# Designing a minibinder against flagellar FliJ

The target is FliJ from an unclassified Sulfurospirillum, possibly just one domain of it: MDNKFTQIAKIKKQEMDKVETELIQTRFERENIKKKLESLYEEIKNTTSPKRGQASLISMFHEHLKILRREKDDYADALNFLNVKVEQLQHKYKKAHMEFEKIKYLEEEEIKKRINEIKRKEKINMDEIATMLFSSVRGV

The starting design is a 68-residue minibinder: ERALIERLADTIRESASFLRRLVRQLVRDDDGDDPETRRIVLSYLRAYLRRQRSLFSALRRLLRSARR

Predicted complex (target, then binder):
């Protein structure tokens, strides 16, 4: 039969695992955004002004570059947001892990108490059997 | 965080406006008067199409995070 700490430990483990899953997923998202930002930086670097052409083409080049730079700024801000979220999830995971470990310790202490009671009862039973055997031998 | 979602949506709208400008330029240049302009406009269009999926994915992920 499960003791009351066993059920609480299961719940705390599930809560801890849920936070861990979210942390792992958020770290993957952060890495993905970082790679997109690096790729966008290289694209901006490799985009050069047209050497000749209509004035409208120069205008299109500047608009193209403006959009690329806006995307870069948007991804940089997204990366900052994810960094904060990872820090928050790390603290949440640490707290959930500590709560699980506490309940696990209480469960183990209760098991120890039960084992010690079983050992004490076995010693009493063995002493009673020896007494009966000693009395039986005397009666002989 | 809400401001970031709004800025990203604005960037998507501005990019779509630029896409329409690129397409109009290609339609007007259909008779082939300036092949260098056509080549460059096509390169900007290809660059936009390459990046479009990533931009929508980033917005979708931020909206998911904001709901949590």
């Amino acid at each position: 039969m499960d003791n009351k700490f066993t059920q609480i430990a299961k719940i705390k483990k599930q809560e801890m695992d849920k936070v861990e899953t979210e942390l792992i997923q958020t770290r993957f998202e952060r890495e993905n955004i970082k790679k997109k930002l690096e790729s966008l930086y290289e694209e901006i670097k490799n985009t050069t002004s047209p050497k000749r052409g209509q004035a409208s083409l120069i205008s299109m080049f500047h608009e193209h570059l403006k959009i690329l730079r806006r995307e870069k700024d948007d991804y940089a801000d997204a990366l900052n947001f994810l960094n904060v979220k990872v820090e928050q999830l790390q603290h949440k995971y640490k707290k959930a892990h500590m709560e699980f470990e506490k309940i696990k310790y209480l469960e183990e202490e209760e098991i120890k108490k039960r084992i010690n009671e079983i050992k004490r009862k076995e010693k009493i039973n063995m002493d009673e059997i020896a007494t009966m055997l000693f009395s039986s031998v005397r009666g002989v | 965080e809400r401001a970031l979602i709004e800025r990203l949506a604005d960037t998507i709208r501005e990019s779509a406006s630029f896409l329409r400008r690129l397409v109009r330029q290609l339609v007007r240049d259909d008779d082939g008067d300036d092949p260098e302009t056509r080549r460059i406009v096509l390169s900007y269009l290809r660059a936009y199409l390459r990046r479009q999926r990533s931009l929508f994915s980033a917005l979708r992920r931020l909206l998911r995070s904001a709901r949590r």

The site is almost entirely helical. Target Leu57, Met60, Phe61, His64 and Ile67 form a largely nonpolar patch, while Tyr75, Ala78 and Phe81 lie further along, among charged residues such as Lys36, Glu71 and Asp74. The binder meets this surface with two helices.

Nobody has measured binding here: the structures and outcomes all come from computation. Each round mutates the binder and is compared with the working design, the best one so far.

## The nonpolar patch and the helix ends

Problem 1. What happens on changing glutamine 25 to tyrosine and tyrosine 44 to arginine?

Solution. Predicted affinity decreases sharply, and the round is discarded. Both original residues lie against target Met60, with binder Tyr44 also reaching target Phe61 and His64. The variant cannot be placed reliably. A charge probably suits this patch poorly, though either mutation could be responsible.

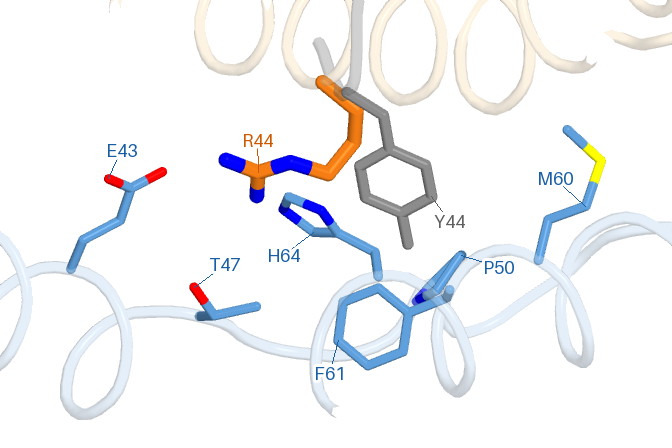
Tyrosine 44 to arginine near target Met60, Phe61 and His64, with the old side chain gray, the new one orange and target residues blue. In every panel, a dashed line is a polar contact in that particular model; some don't hold up in repeat predictions, and the text doesn't count them.

Problem 2. How does the binder fare with leucine 4 to proline and tyrosine 44 to phenylalanine?

Solution. Predicted affinity increases, making this the working design. Binder Phe44 keeps the same partners without the hydroxyl. Binder Pro4, near the start of helix 1 where proline is easily accommodated, holds target Asp77 and trades Asp74 and Ala78 for Phe81. Neither mutation can be credited alone.

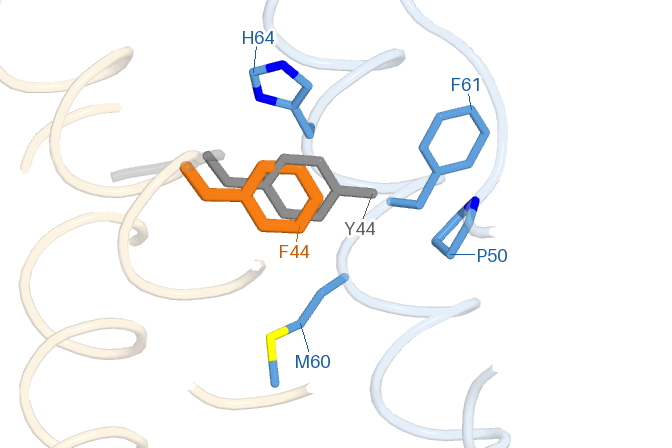
Tyrosine 44 to phenylalanine beside target Met60, Phe61 and His64.

Problem 3. What follows from proline 4 to asparagine, arginine 64 to lysine and alanine 66 to tryptophan?

Solution. A large decrease in predicted affinity rules this round out. Beforehand, binder Pro4 rests on target Asp77 and Phe81, binder Arg64 pairs with target Glu29, and binder Ala66 grazes target Phe81 and Lys85. No dependable complex emerges afterwards, so the cause stays open.

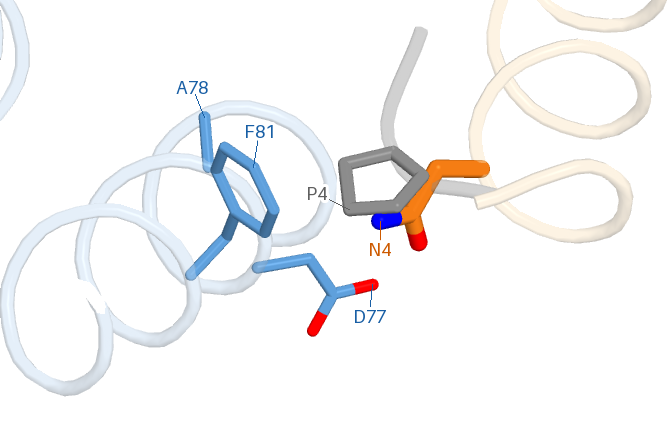
Proline 4 to asparagine near target Asp77, Ala78 and Phe81.

Problem 4. What about threonine 37 to valine, serine 54 to valine and arginine 68 to tyrosine?

Solution. Predicted affinity decreases steeply, and the working design stays. Binder Thr37 only brushes target Leu57, but binder Ser54 hydrogen-bonds to target Lys36 and Tyr75, and the binder's terminal Arg68 engages target Gln25, Thr26 and Glu29. The variant's placement is uncertain, plausibly because it gives up this hydroxyl and this charge.

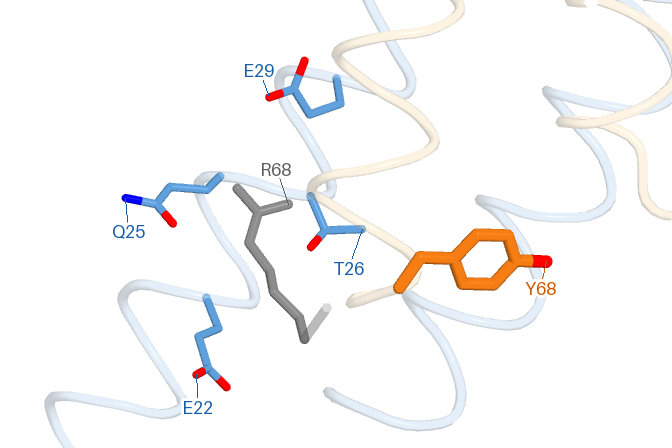
Arginine 68 to tyrosine, overlaid on the earlier pose, near target Glu22, Gln25, Thr26 and Glu29.

## Along the two binder helices

Problem 5. What is the effect of phenylalanine 18 to aspartate, leucine 55 to methionine and serine 57 to valine?

Solution. Predicted affinity decreases greatly, and none is kept. The binder shifts. Its Asp18 hydrogen-bonds to target His64 but loses the ring's contact with Glu63, an acid likely to repel it. Binder Met55 leaves target Glu71 for Ile33 and Lys36, while binder Val57 loses serine's faint contact with the target.

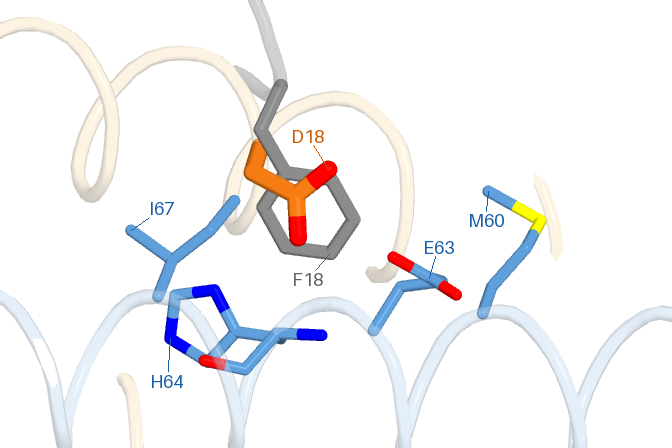
Phenylalanine 18 to aspartate beside target Met60, Glu63, His64 and Ile67.

Problem 6. How do arginine 21 to leucine and alanine 66 to phenylalanine compare with the working design?

Solution. Predicted affinity decreases, so both are dropped. Binder Leu21 leans on target Met60 instead of forming arginine's salt bridge to Glu63, and binder Phe66 settles against target Phe81. The added nonpolar contact apparently fails to make up for the lost ion pair.

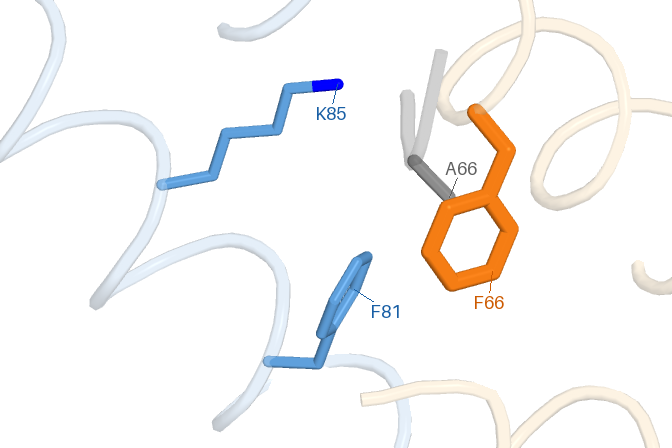
Alanine 66 to phenylalanine near target Phe81 and Lys85.

Problem 7. What comes of glutamate 14 to leucine and isoleucine 40 to leucine?

Solution. Predicted affinity is essentially unchanged, and the working design stands. Binder Leu40 meets target Leu57 as isoleucine does. Binder Leu14 lies against target Arg70 in place of a salt bridge, suggesting that this charge pair is dispensable.

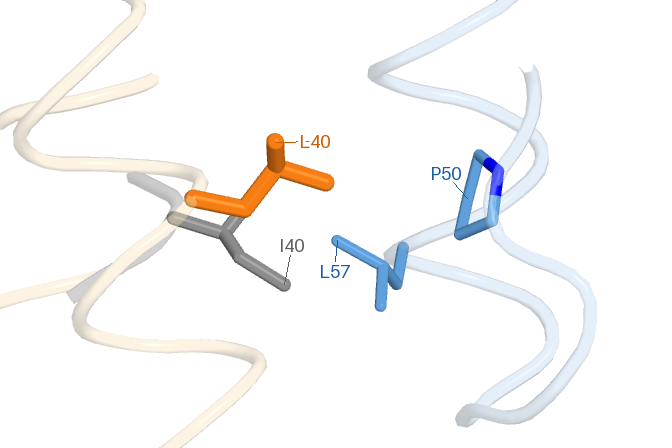
Isoleucine 40 to leucine near target Pro50 and Leu57.

Problem 8. What results from leucine 8 to valine and glutamate 14 to proline?

Solution. The pair is rejected after a large decrease in predicted affinity. Binder Leu8 lightly touches target Asp74 and Tyr75, and binder Glu14 pairs with target Arg70; the variant has no trustworthy placement. Since leucine is tolerated at 14, proline disrupting the middle of helix 1 is a likelier cause than the missing charge, though valine may contribute.

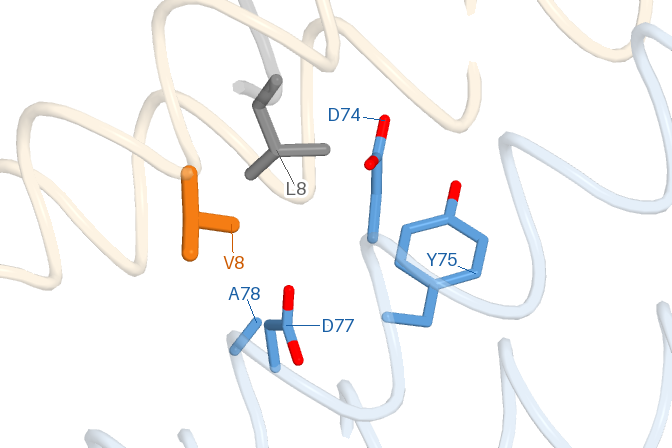
Leucine 8 to valine, overlaid on the earlier pose, near target Asp74, Tyr75 and Ala78.

Problem 9. Where do phenylalanine 44 to histidine, serine 54 to leucine and leucine 62 to isoleucine lead?

Solution. Predicted affinity decreases, and they are set aside. The binder moves, its more polar His44 keeping target Phe61 but exchanging Met60 and His64 for Thr47. Binder Leu54 loses serine's hydrogen bonds, and binder Ile62 no longer reaches target Ala78, Phe81 or Leu82. Any of these losses could matter.

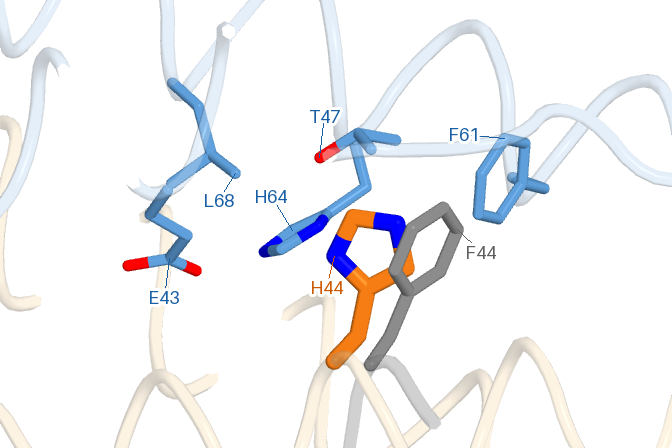
Phenylalanine 44 to histidine, with the old binder overlaid on the variant's pose, near target Thr47, Phe61 and His64.

## Around target Asp74 and Phe81

Problem 10. What happens with arginine 7 to glutamate, leucine 8 to phenylalanine and alanine 58 to asparagine?

Solution. Predicted affinity decreases, and nothing carries forward. Binder Glu7 puts a negative charge beside target Asp74 and Asp77, where arginine forms salt bridges. Repulsion may outweigh the closer contact of binder Phe8 with target Asp74 and Tyr75, and the new hydrogen bond from binder Asn58 to that tyrosine.

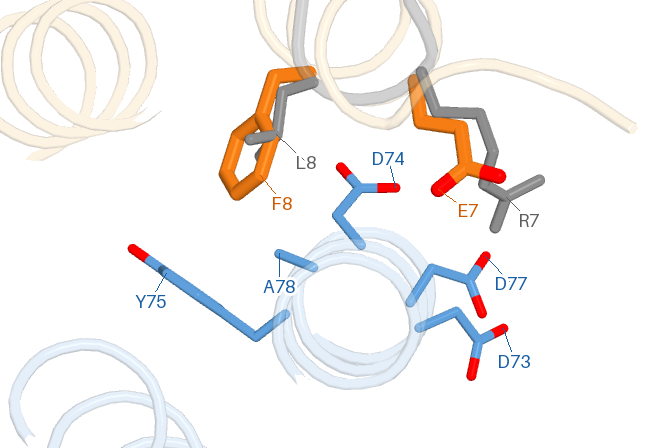
Arginine 7 to glutamate and leucine 8 to phenylalanine near target Asp74, Tyr75 and Asp77.

Problem 11. What do proline 4 to glycine and leucine 8 to arginine do?

Solution. They bring a steep decrease in predicted affinity and are discarded. The original residues face target Asp77 and Phe81, and Asp74 and Tyr75, respectively, but the variant yields no reliable complex. Glycine's flexibility or the loss of nonpolar leucine might unsettle helix 1.

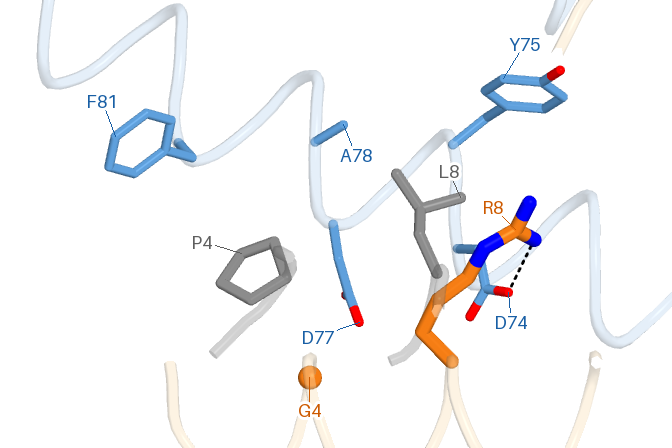
Proline 4 to glycine and leucine 8 to arginine near target Asp74, Tyr75, Asp77 and Phe81.

Problem 12. How does the design respond to proline 4 to isoleucine, phenylalanine 44 to tyrosine and arginine 61 to alanine?

Solution. Predicted affinity holds about level, so the working design remains. Binder Tyr44 covers the same patch as phenylalanine, and binder Ile4 keeps target Asp77 but not Phe81. Binder Ala61 still touches target Glu29 while giving up arginine's salt bridge to it and hydrogen bond to Asn32. Those bonds appear nonessential.

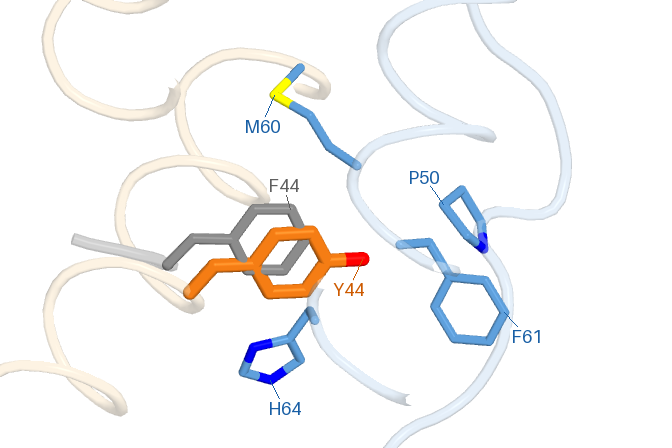
Phenylalanine 44 to tyrosine beside target Met60, Phe61 and His64.

## The far end of helix 2

Problem 13. What is the outcome of alanine 58 to asparagine and alanine 66 to glutamate?

Solution. Predicted affinity decreases markedly, and both alanines stay. Binder Asn58 keeps target Tyr75 but loses Lys36, while binder Glu66 makes no lasting contact. Helix 1 also loses contacts with target Asp74, Asp77 and Phe81. Both rounds containing Asn58 fare poorly, hinting that a small residue fits better there.

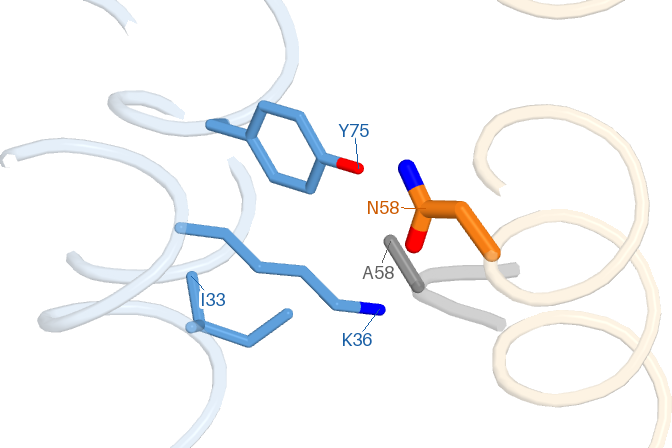
Alanine 58 to asparagine near target Ile33, Lys36 and Tyr75.

Problem 14. What about glutamate 14 to glutamine and arginine 68 to glutamate?

Solution. Predicted affinity decreases, and neither is adopted. Binder Gln14 only skims target Ile67 and Arg70. Binder Glu68 loses arginine's bonds to target Gln25, Thr26 and Glu29, barely reaching Glu22 and Lys85. An acid probably sits badly near these target glutamates.

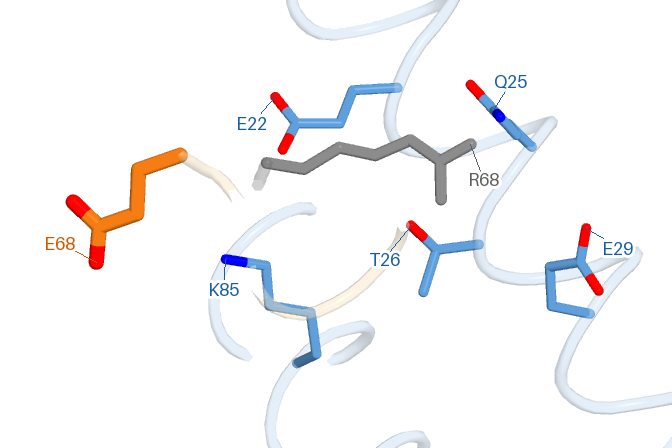
Arginine 68 to glutamate near target Glu22, Gln25, Thr26 and Glu29.

Problem 15. What follows from arginine 7 to asparagine and leucine 62 to methionine?

Solution. With a decrease in predicted affinity, this round is dropped. Binder Asn7 scarcely touches the target aspartates that arginine pairs with, while binder Met62 retains target Ala78, Phe81 and Leu82. Elsewhere, binder Arg51 loses packing against target Leu68 and Glu71. The contacts do not single out a cause.

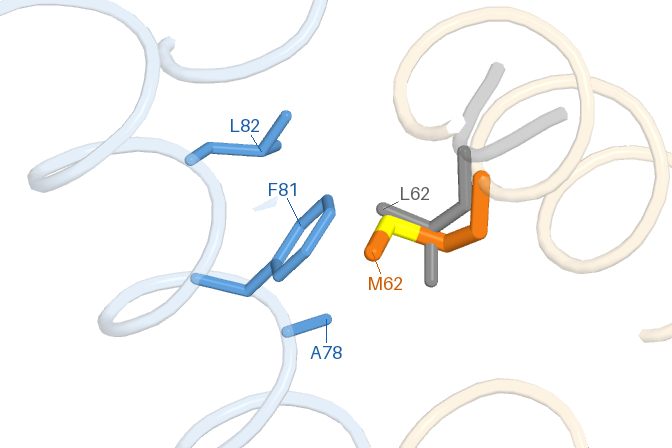
Leucine 62 to methionine beside target Ala78, Phe81 and Leu82.

## Around target His64 and Tyr75

Problem 16. How do aspartate 10 to arginine and alanine 47 to asparagine fare?

Solution. Predicted affinity increases, and both join the working design. Binder Asn47 hydrogen-bonds to target Glu43, which alanine hardly reaches. Binder position 10 has no stable target contact before or after, and binder Arg7 loses its salt bridge to target Asp74. The new hydrogen bond is a plausible contributor, but it is not tested alone.

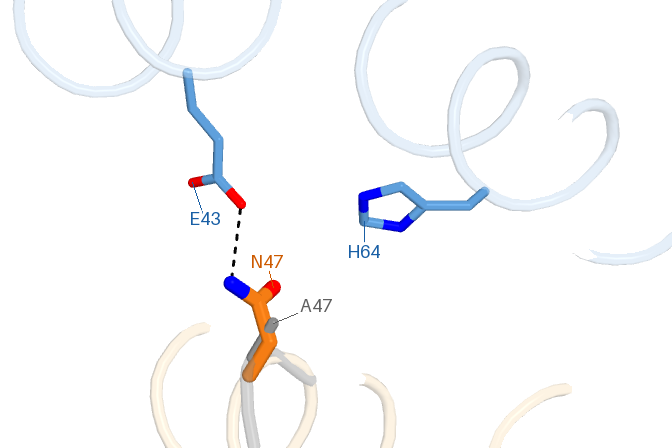
Alanine 47 to asparagine near target Glu43 and His64.

Problem 17. What comes of phenylalanine 44 to tryptophan and serine 65 to arginine?

Solution. Predicted affinity decreases sharply, leaving the working design in place. Binder Trp44 adds target Leu57 to its partners. Binder Arg65 replaces a hydrogen bond to target Glu29 with a salt bridge and reaches Thr26, Leu82 and Lys85. Yet binder Pro4 and Val41 lose contact, so the bulkier side chains may disturb the overall fit.

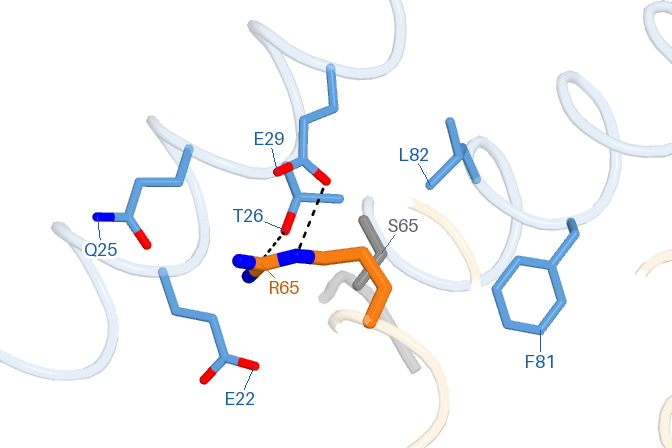
Serine 65 to arginine near target Thr26, Glu29 and Leu82.

Problem 18. What is the effect of leucine 55 to asparagine and leucine 62 to methionine?

Solution. A large decrease in predicted affinity follows, and both leucines stay. Binder Asn55 swaps packing on target Glu71 and Tyr75 for hydrogen bonds to them and Lys36. Binder Met62 only grazes target Glu29 and Ala78, and binder Asn47 loses its bond to target Glu43. The new polar bonds seem a poor exchange for leucine's packing.

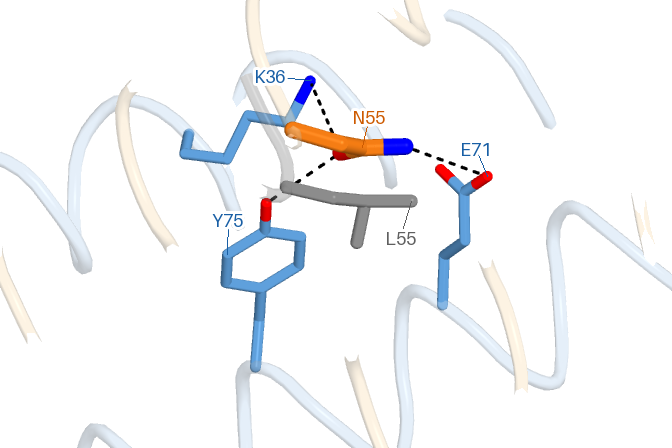
Leucine 55 to asparagine among target Lys36, Glu71 and Tyr75.

Problem 19. What happens with arginine 7 to alanine, glutamate 14 to methionine and tyrosine 48 to lysine?

Solution. Predicted affinity increases, and all three are kept. Binder Lys48 preserves tyrosine's contacts with target His64 and Ile67, adding a hydrogen bond to the His64 backbone. Binder Met14 lies across target Ile67 and Arg70, while binder Ala7 barely meets target Asp74. The salt bridges from binder positions 7 and 14 vanish, so neither seems required, though credit for the gain cannot be divided.

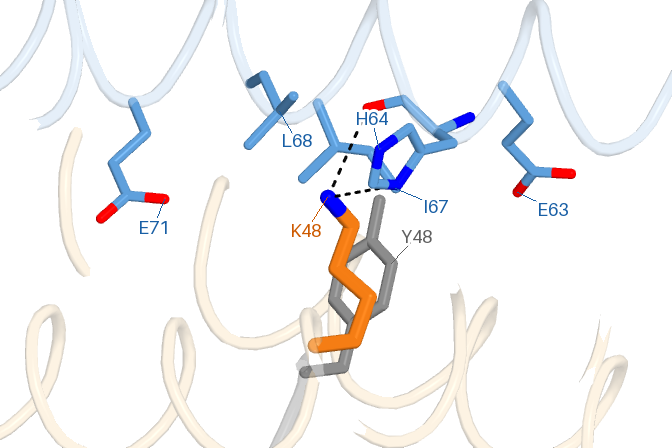
Tyrosine 48 to lysine near target Glu63, His64 and Ile67.

## The whole interface

The best design, from round 19, is: ERAPIEALARTIRMSASFLRRLVRQLVRDDDGDDPETRRIVLSFLRNKLRRQRSLFSALRRLLRSARR

It carries Pro4, Ala7, Arg10, Met14, Phe44, Asn47 and Lys48. Its interface is modelled with confidence, and its predicted affinity is far above that of the start.

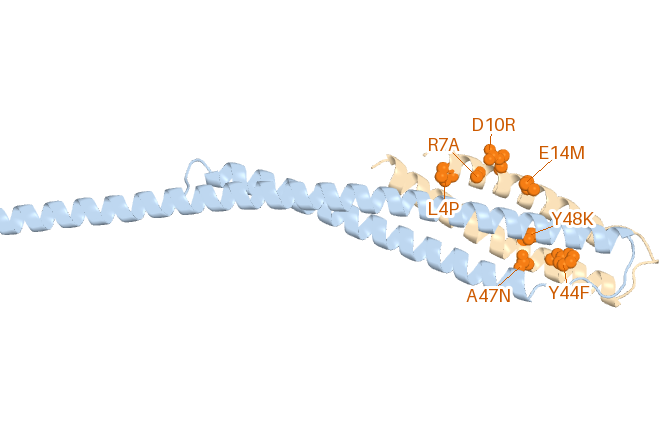
The final complex, with the target pale blue, the binder pale orange and side chains that differ from the start as orange spheres.

The predictions favor aromatic rings at binder positions 18 and 44, covering the target patch from Met60 to Ile67, with phenylalanine or tyrosine at 44. They favor leucine at binder position 55 against target Glu71, at 62 against target Ala78, Phe81 and Leu82, and at 8 beside target Asp74 and Tyr75. A nonpolar chain suits binder position 14, while small Ser54 and Ala58 suit the space by target Lys36 and Tyr75.

Around this packing, the preferred design pairs binder Arg21 with target Glu63, binder Asn47 and Arg51 with target Glu43, and binder Lys48 with target His64, and it keeps arginine at the binder's tail.

The predictions disfavor acids at binder positions 7, 18 and 68, proline in the middle of helix 1, and arginine, histidine or tryptophan at 44. Because every round combines mutations, these preferences remain inferences, and added contacts alone do not ensure higher predicted affinity.